Biochemist: The target is an IrrE N-terminal-like domain-containing protein from Alphaproteobacteria: MEFHIRMAVFSLDKSAFIAHTPSMDLFDPIPSRASKANISAFAEQVSVGIGLTRGAMLEPVVARMGGKIVYKTPQRMDGKLPESIVVRSGNDFTIFLPSITSLVRDRFTIAHELGHLFIHYPMVAKQYPGAAMRATRWVDPSNADLQRTEWEANWFAASFLMREKDFRAAYAQTSDIKQLASMFVVSEQSASIRAESLGLQ

The starting nanobody, numbered sequentially, is: QVQLVESGGGLVQPGGSLRLSCAASGFDFDFTALTWVRQAPGKGPEWIAVIIGVAPLFRTDSTKGRFTISRDNAKNTLYLQMTSLKPEDTALYYCAKIKSSDGGLDYRGPGTQVTVSS

The predicted pose of the binder on its target:
């Protein structure tokens, strides 16, 4: 598959209603290589900046930012792994979700893909101005850079959904992981991992 | 040290345009959520827009479509392009870094005055 971005503007009295098929080079995410602590702090800045409240739906946030969500069964095509997000610009991106998921899974998946938007797309745009980024639903386990981008997106998602101050306050009210998961609308596993990472267990 | 310094304000007629700049230093500019805030005389601060990486998000509907937030990472500079200015846009405009721990703002600049008047 070949991607080009070409824009041609011609007057009507010239030879050139030459239609160039626009295409856009699609690059893999580039890892920031920031520490987990720095990515977590950044994710909390983002959560505050967009005004995200605990447990709020992410779909309206995606829409406000110029994003779209497409529900699509993942499948390989032409030897390529299925996409999870395509970012054309900071306010033009598409998140692909599986057709059959749960509310909790959808929330974590959206937050993970926002990690690619906010962390990895700026790396791509800096190195390749004007390019688009394409992340995949799963990555080749032998590709250390792509594995790192997935870790970074997961670290982002956890702190984005469960800000440290809010999670500590909730934990002071209840140490029950089921209740914490319900309060933040995340899986019990995600809440448990968050509690461990904050030294609460 | 974190520093943020705004410039580009001034007196402008209604319908005019201004471009504000915020020169930043002392932090990882590429990896920070940044915001423009304005404060009109006798009013509280108003968050206009946030830029996250290169992704803008407007917090104020009255400026959406008239103002554009952007950044130039090579120059460590945040911009606010303002068009179709109205008298109610008169305010002190400043940039700020968003706090992660308590939901407020860190390291605001001194601001630049924008006055929209005939």
């Amino acid at each position: 598959m070949e991607f080009h971005i070409r824009m041609a503007v011609f007057s009507l009295d010239k030879s050139a209603f030459i239609a160039h098929t626009p295409s856009m080079d699609l690059f893999d995410p580039i890892p920031s290589r920031a520490s987990k602590a720095n990515i977590s702090a950044f994710a909390e800045q983002v959560s505050v900046g967009i005004g995200l409240t605990r447990g709020a739906m992410l779909e309206p946030v995606v829409a406000r930012m110029g994003g779209k969500i497409v529900y699509k069964t993942p499948q390989r095509m032409d030897g390529k792994l299925p996409e999870s997000i395509v970012v054309r610009s900071g306010n033009d991106f598409t998140i692909f979700l599986p057709s059959i998921t749960s509310l909790v899974r959808d929330r974590f998946t959206i937050a993970h893909e926002l990690g690619h938007l906010f962390i990895h797309y700026p790396m791509v745009a800096k190195q390749y101005p004007g390019a688009a980024m394409r992340a995949t639903r799963w990555v080749d386990p032998s590709n250390a850079d792509l594995q790192r981008t997935e870790w970074e997106a997961n670290w982002f998602a956890a702190s984005f959904l469960m800000r440290e101050k809010d999670f500590r306050a909730a934990y002071a009210q209840t140490s029950d992981i089921k209740q914490l998961a319900s309060m933040f609308v995340v899986s019990e596993q995600s809440a448990s991992i968050r509690a461990e990472s904050l030294g609460l267990q | 040290q974190v520093q943020l310094v705004e410039s580009g304000g001034g007196l402008v007629q209604p319908g005019g345009s201004l471009r504000l700049s915020c020169a930043a230093s002392g932090f990882d500019f590429d990896f920070t959520a940044l915001t423009w805030v304005r404060q009109a005389p006798g009013k509280g601060p108003e968050w206009i827009a946030v830029i996250i990486g290169v992704a803008p998000l407007f917090r104020t509907d009255s400026t959406k479509g008239r103002f554009t937030i952007s950044r130039d990472n090579a120059k460590n500079t945040l911009y606010l392009q303002m068009t179709s200015l109205k008298p109610e846009d008169t305010a002190l405009y400043y940039c700020a870094k968003i706090k992660s721990s308590d939901g407020g703002l860190d390291y605001r600049g001194p601001g630049t005055q924008v006055t929209v008047s005939s």

Structural biologist: The structures and the changes in binding are all computer predictions, with nothing measured.

Biochemist: What does F31L in the binder's CDR1 do?

Structural biologist: Predicted affinity increases, making this the baseline. Phe31 lies against the target's Ala34, Ile39, Phe42 and Ile119, while leucine keeps only Phe42 and Ile119. It may fit this hydrophobic patch more comfortably than a rigid ring.

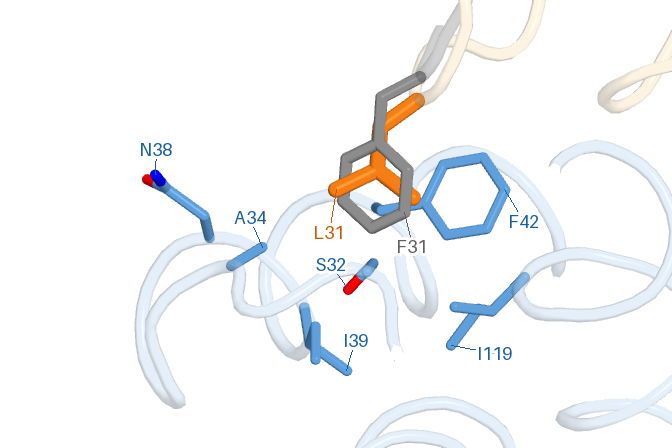
F31L near target Ile39, Phe42 and Ile119, with the old side chain gray, the new one orange and target residues blue. These views use one predicted model apiece and draw its polar contacts as dashes; the discussion ignores those that don't recur across predictions.

Biochemist: How about V50L with I52W, in CDR2?

Structural biologist: That variant is predicted to bind far more weakly. In the baseline, Val50 rests on target Gly49, and Ile52 on target Phe42, Val46, Ile50 and Phe118. The variant has no reliable pose. Added bulk may crowd this surface, though either mutation could be responsible.

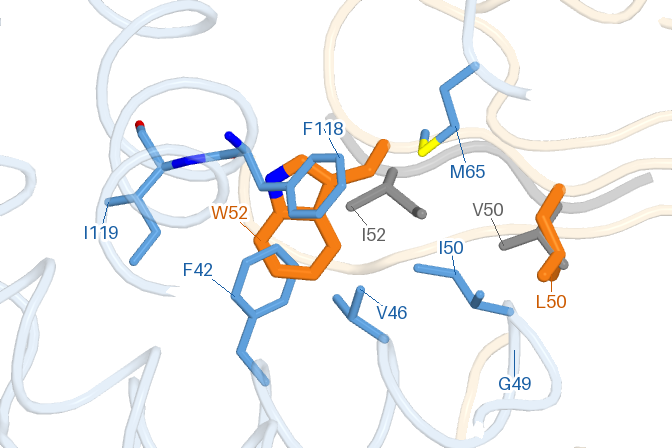
V50L and I52W laid onto the baseline pose, near target Phe42, Gly49 and Phe118.

Biochemist: And I52E alone?

Structural biologist: It is computed to be highly unfavorable, and the binder cannot be placed with confidence. Glutamate would put a charge among the target's nonpolar side chains, probably shedding water without gaining a partner.

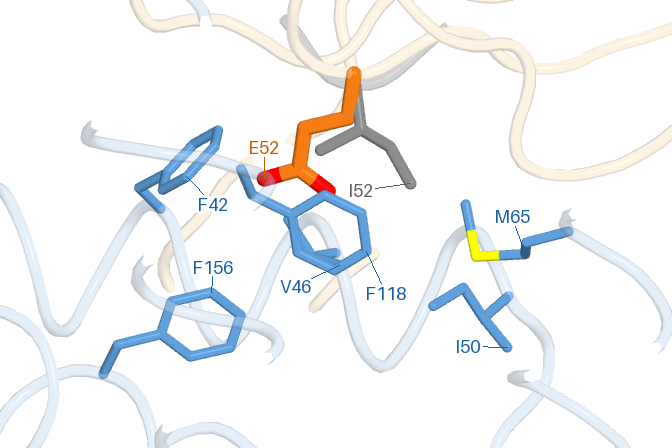
I52E laid onto the baseline pose, near target Val46, Ile50 and Phe118.

Biochemist: What happens with R59T and S100Y?

Structural biologist: Predicted affinity decreases sharply. The binder's Arg59 hydrogen-bonds to the backbone of target Gly49, while Ser100 in CDR3 only grazes the target around Ala41 and Gln45. Threonine is probably too short to keep that bond, but the new pose is uncertain and tyrosine may also contribute.

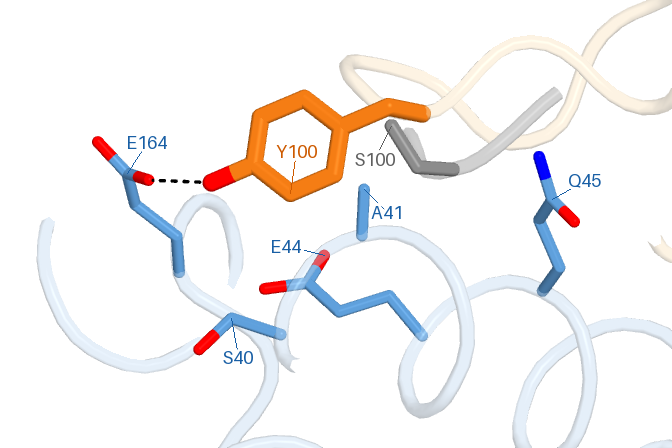
S100Y with target Ala41, Glu44 and Gln45.

Biochemist: What about A33K in CDR1?

Structural biologist: It is expected to reduce affinity greatly. Ala33 sits against the target's Gln45 and Val46, and its backbone hydrogen-bonds to Gln45. Lysine yields no dependable pose, perhaps because such a close approach leaves no room for a long, charged side chain.

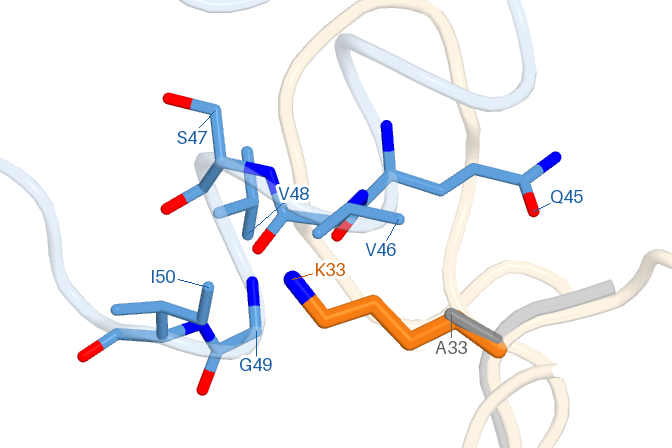
A33K laid onto the baseline pose, near target Gln45 and Val46.

Biochemist: How does I98Y in CDR3 fare?

Structural biologist: It gives a much poorer predicted binder. Ile98 nestles against Gln45 and Val48 on a target helix. With tyrosine the binding geometry is unresolved, so I can only infer that the longer, flat side chain fits badly there.

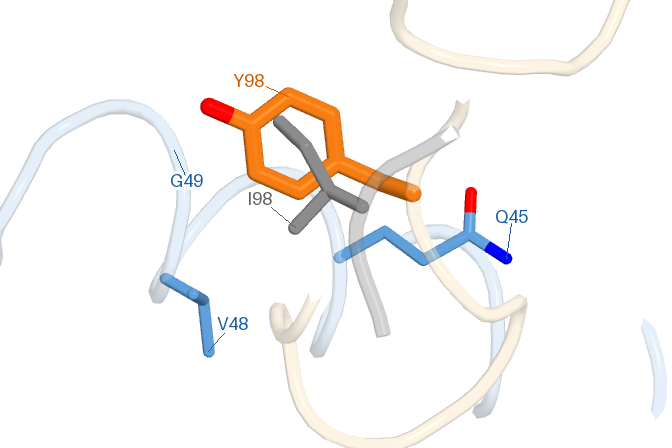
I98Y laid onto the baseline pose, near target Gln45, Val48 and Gly49.

Biochemist: And R59F by itself?

Structural biologist: Predicted affinity decreases steeply. The hydrogen bond to target Gly49 disappears, and phenylalanine finds no lasting contact. The binder shifts, separating its Leu31, Val50 and Leu57 from target Ile119, Gly49 and Arg64, respectively. This suggests that arginine's bond helps position the whole interface.

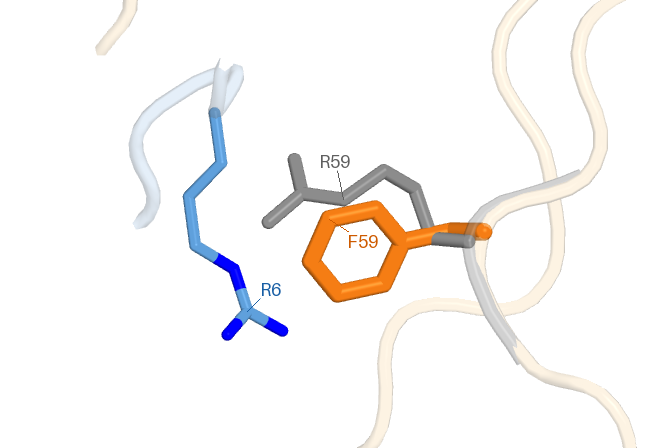
R59F near target Arg6, with the baseline binder laid onto the new pose.

Biochemist: What do D30K and P56R do together?

Structural biologist: They are computed to be strongly unfavorable. The binder's Asp30 forms a salt bridge with target Lys126, and its Pro56 touches target Asn91. No trustworthy pose remains. Reversing the charge could cause repulsion, and replacing proline could reshape CDR2, but this step cannot separate the two.

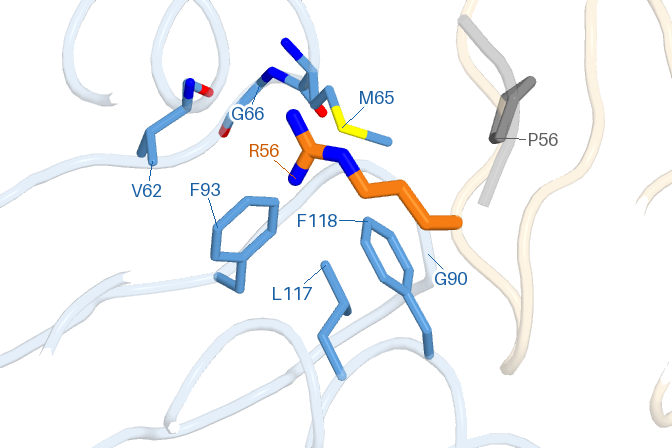
P56R laid onto the baseline pose, near target Met65, Gly90 and Leu117.

Biochemist: How about V50A with S100R?

Structural biologist: The pair is expected to reduce affinity substantially. Arg100 reaches further than serine, hydrogen-bonding to target Asn38 and lying against Ala41 and Gln45. However, Ala50 loses valine's contact with target Gly49, and the binder sits differently. New local contacts need not improve the interface overall.

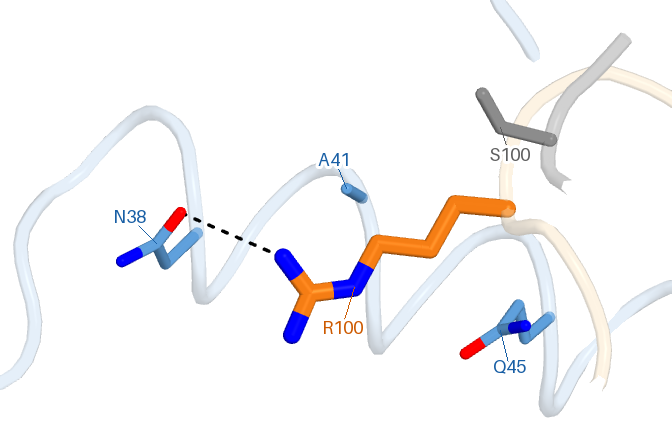
S100R near target Asn38, Ala41 and Gln45, with the baseline binder laid onto the new pose.

Biochemist: What comes of A33S and D102H?

Structural biologist: This variant is predicted to bind much more weakly, with no clear pose. Serine adds a hydroxyl where alanine meets target Gln45 and Val46. Histidine removes the CDR3 charge that forms a salt bridge with target Lys165. Either could be costly.

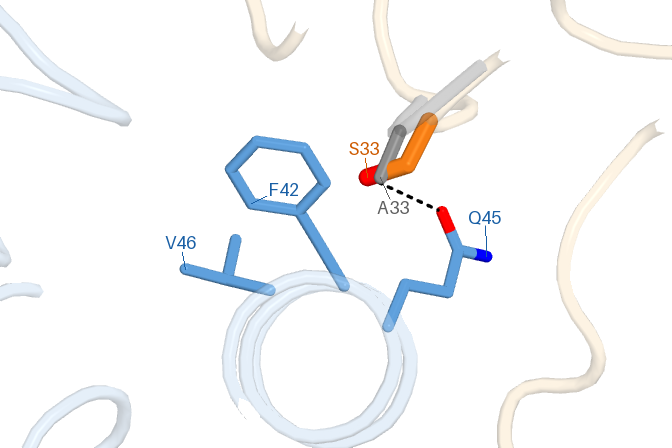
A33S with target Phe42, Gln45 and Val46.

Biochemist: And A33Y with R59Y?

Structural biologist: That is a far poorer predicted binder, so the baseline still carries only F31L. Its placement is uncertain, but one ring plausibly crowds target Gln45 and Val46, while the other may fail to replace arginine's bond to target Gly49.

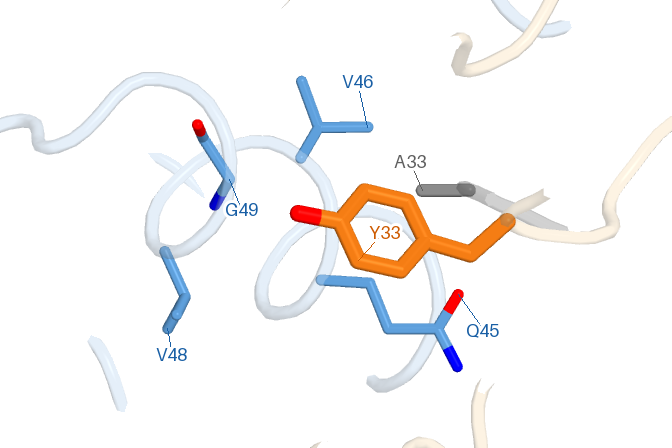
A33Y with target Gln45, Val46 and Gly49.

Biochemist: What about V54F in CDR2 with K99W in CDR3?

Structural biologist: Together they are expected to enhance affinity, and both join the baseline. Val54 touches only Tyr121 of the target, whereas phenylalanine extends along that helix to Pro122 and Ala125. Lys99 brushes target Val48, and tryptophan makes no persistent contact. The binder's Asp30 also loses its salt bridge to target Lys126. Broader nonpolar packing may explain the gain, though neither mutation is isolated.

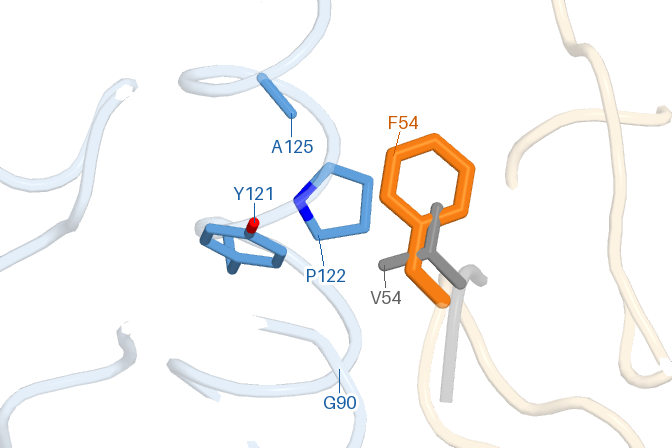
V54F with target Tyr121, Pro122 and Ala125.

Biochemist: How do I52F and F58N fare?

Structural biologist: The variant is predicted to bind more tightly and becomes the baseline. Phe52 keeps isoleucine's contacts with target Val46, Ile50 and Phe118, gives up Phe42, and adds Gly49 and Met65. Binder position 58 only skims target Arg64 either way, and the binder's Arg59 now approaches that like charge. The ring may fill the hydrophobic patch better, but F58N could share the credit.

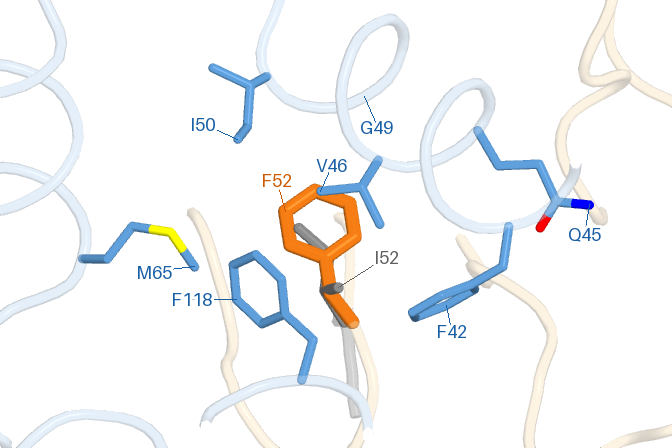
I52F with target Val46, Ile50, Met65 and Phe118.

Biochemist: What does L31I with G103V do?

Structural biologist: Predicted affinity decreases, so neither is kept. In this baseline Leu31 contacts target Asn38, Ile39 and Phe42, while isoleucine meets Phe42 and Ile119. Position 103 in CDR3 stays at the fringe of target Val48. Isoleucine's earlier branching may suit the patch less, or valine may strain a loop that glycine leaves flexible.

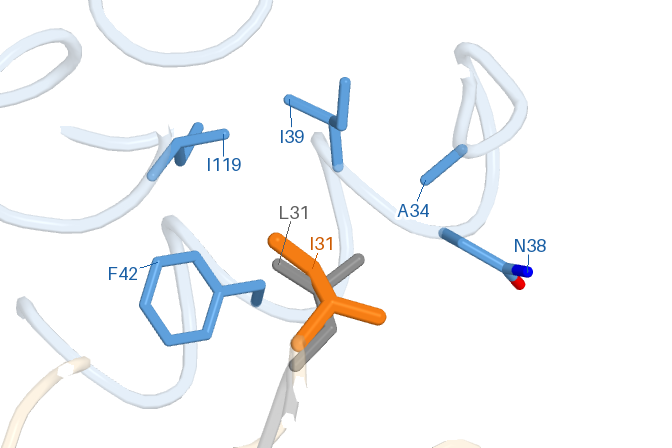
L31I with target Asn38, Ile39, Phe42 and Ile119.

Biochemist: And L57Y with N58R?

Structural biologist: Predicted affinity is about the same, and the baseline stands. Tyr57 covers target Ile50, Arg64 and Met65, as leucine does. Target Arg64 gains a backbone hydrogen bond from binder Arg58 and a salt bridge with binder Asp61, while its nearby like charge is now Arg58 instead of Arg59. The binder's Phe52 loses target Met65, so gains and losses may cancel.

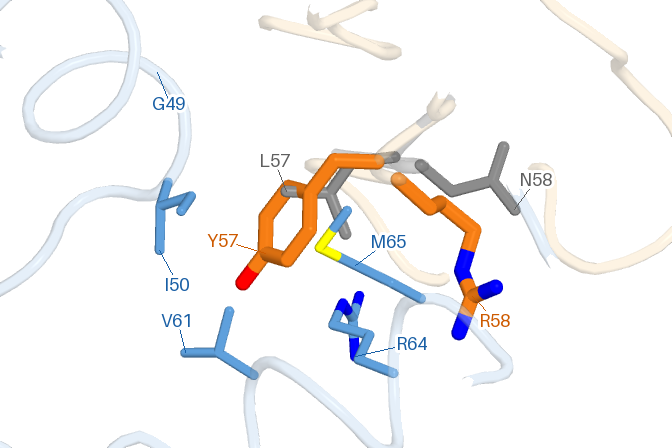
L57Y and N58R with target Ile50, Arg64 and Met65.

Biochemist: What happens with F54L?

Structural biologist: It is computed to be roughly neutral, and Phe54 stays. Leucine holds on to target Tyr121 and Pro122 but misses Ala125, while the salt bridge from binder Asp30 to target Lys126 returns. An aromatic ring appears unnecessary here.

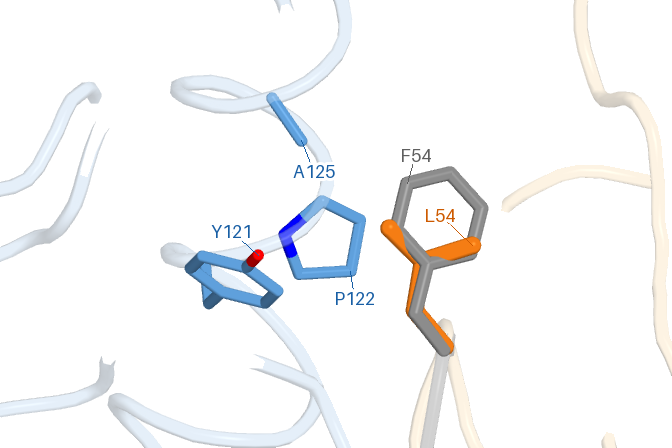
F54L with target Tyr121, Pro122 and Ala125.

Biochemist: How about F52W with S100N?

Structural biologist: Predicted affinity decreases greatly, and no convincing pose emerges. Binder Phe52 sits among target Val46, Gly49, Ile50, Met65 and Phe118, whereas binder Ser100 makes only glancing contacts. Tryptophan may be too large, although both variants containing it here carry a second mutation.

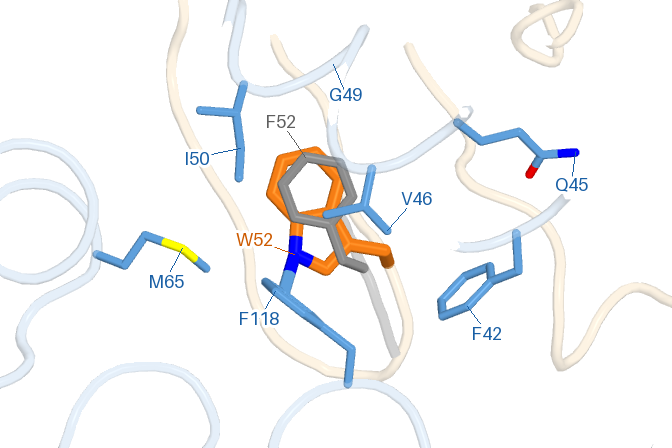
F52W with target Val46, Ile50, Met65 and Phe118.

Biochemist: Which design is best overall?

Structural biologist: The one carrying F31L, I52F, V54F, F58N and K99W. It is a far better predicted binder than the start, with a confidently modelled interface: QVQLVESGGGLVQPGGSLRLSCAASGFDFDLTALTWVRQAPGKGPEWIAVIFGFAPLNRTDSTKGRFTISRDNAKNTLYLQMTSLKPEDTALYYCAKIWSSDGGLDYRGPGTQVTVSS

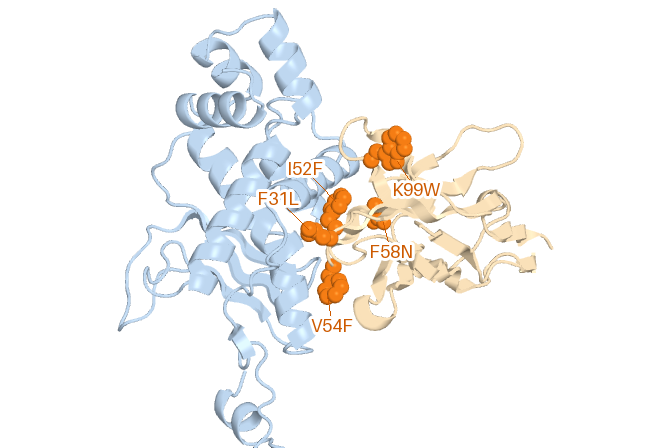
The whole final complex, target pale blue and binder pale orange, with side chains that differ from the start as orange spheres.

Biochemist: What does this target want from a binder?

Structural biologist: The predictions favor closely fitted nonpolar side chains, led by CDR2. That means phenylalanine at binder position 52 against target Val46, Ile50, Met65 and Phe118, phenylalanine or leucine at 54 against target Tyr121 and Pro122, and leucine, or perhaps tyrosine, at 57 over target Ile50 and Met65. In the other loops, they favor Leu31 beside target Phe42, a small Ala33 with its backbone bonded to target Gln45, and Ile98 against target Gln45 and Val48. Around target Gly49, the binder's Arg59 supplies a hydrogen bond and its framework Trp47 supplies packing.

They disfavor glutamate at binder position 52, lysine at 33, phenylalanine at 59 and tyrosine at 98. Paired mutations also argue, less firmly, against tryptophan at 52 and against replacing the binder's Val50, Ser100 or Ala33, the last even with something as small as serine.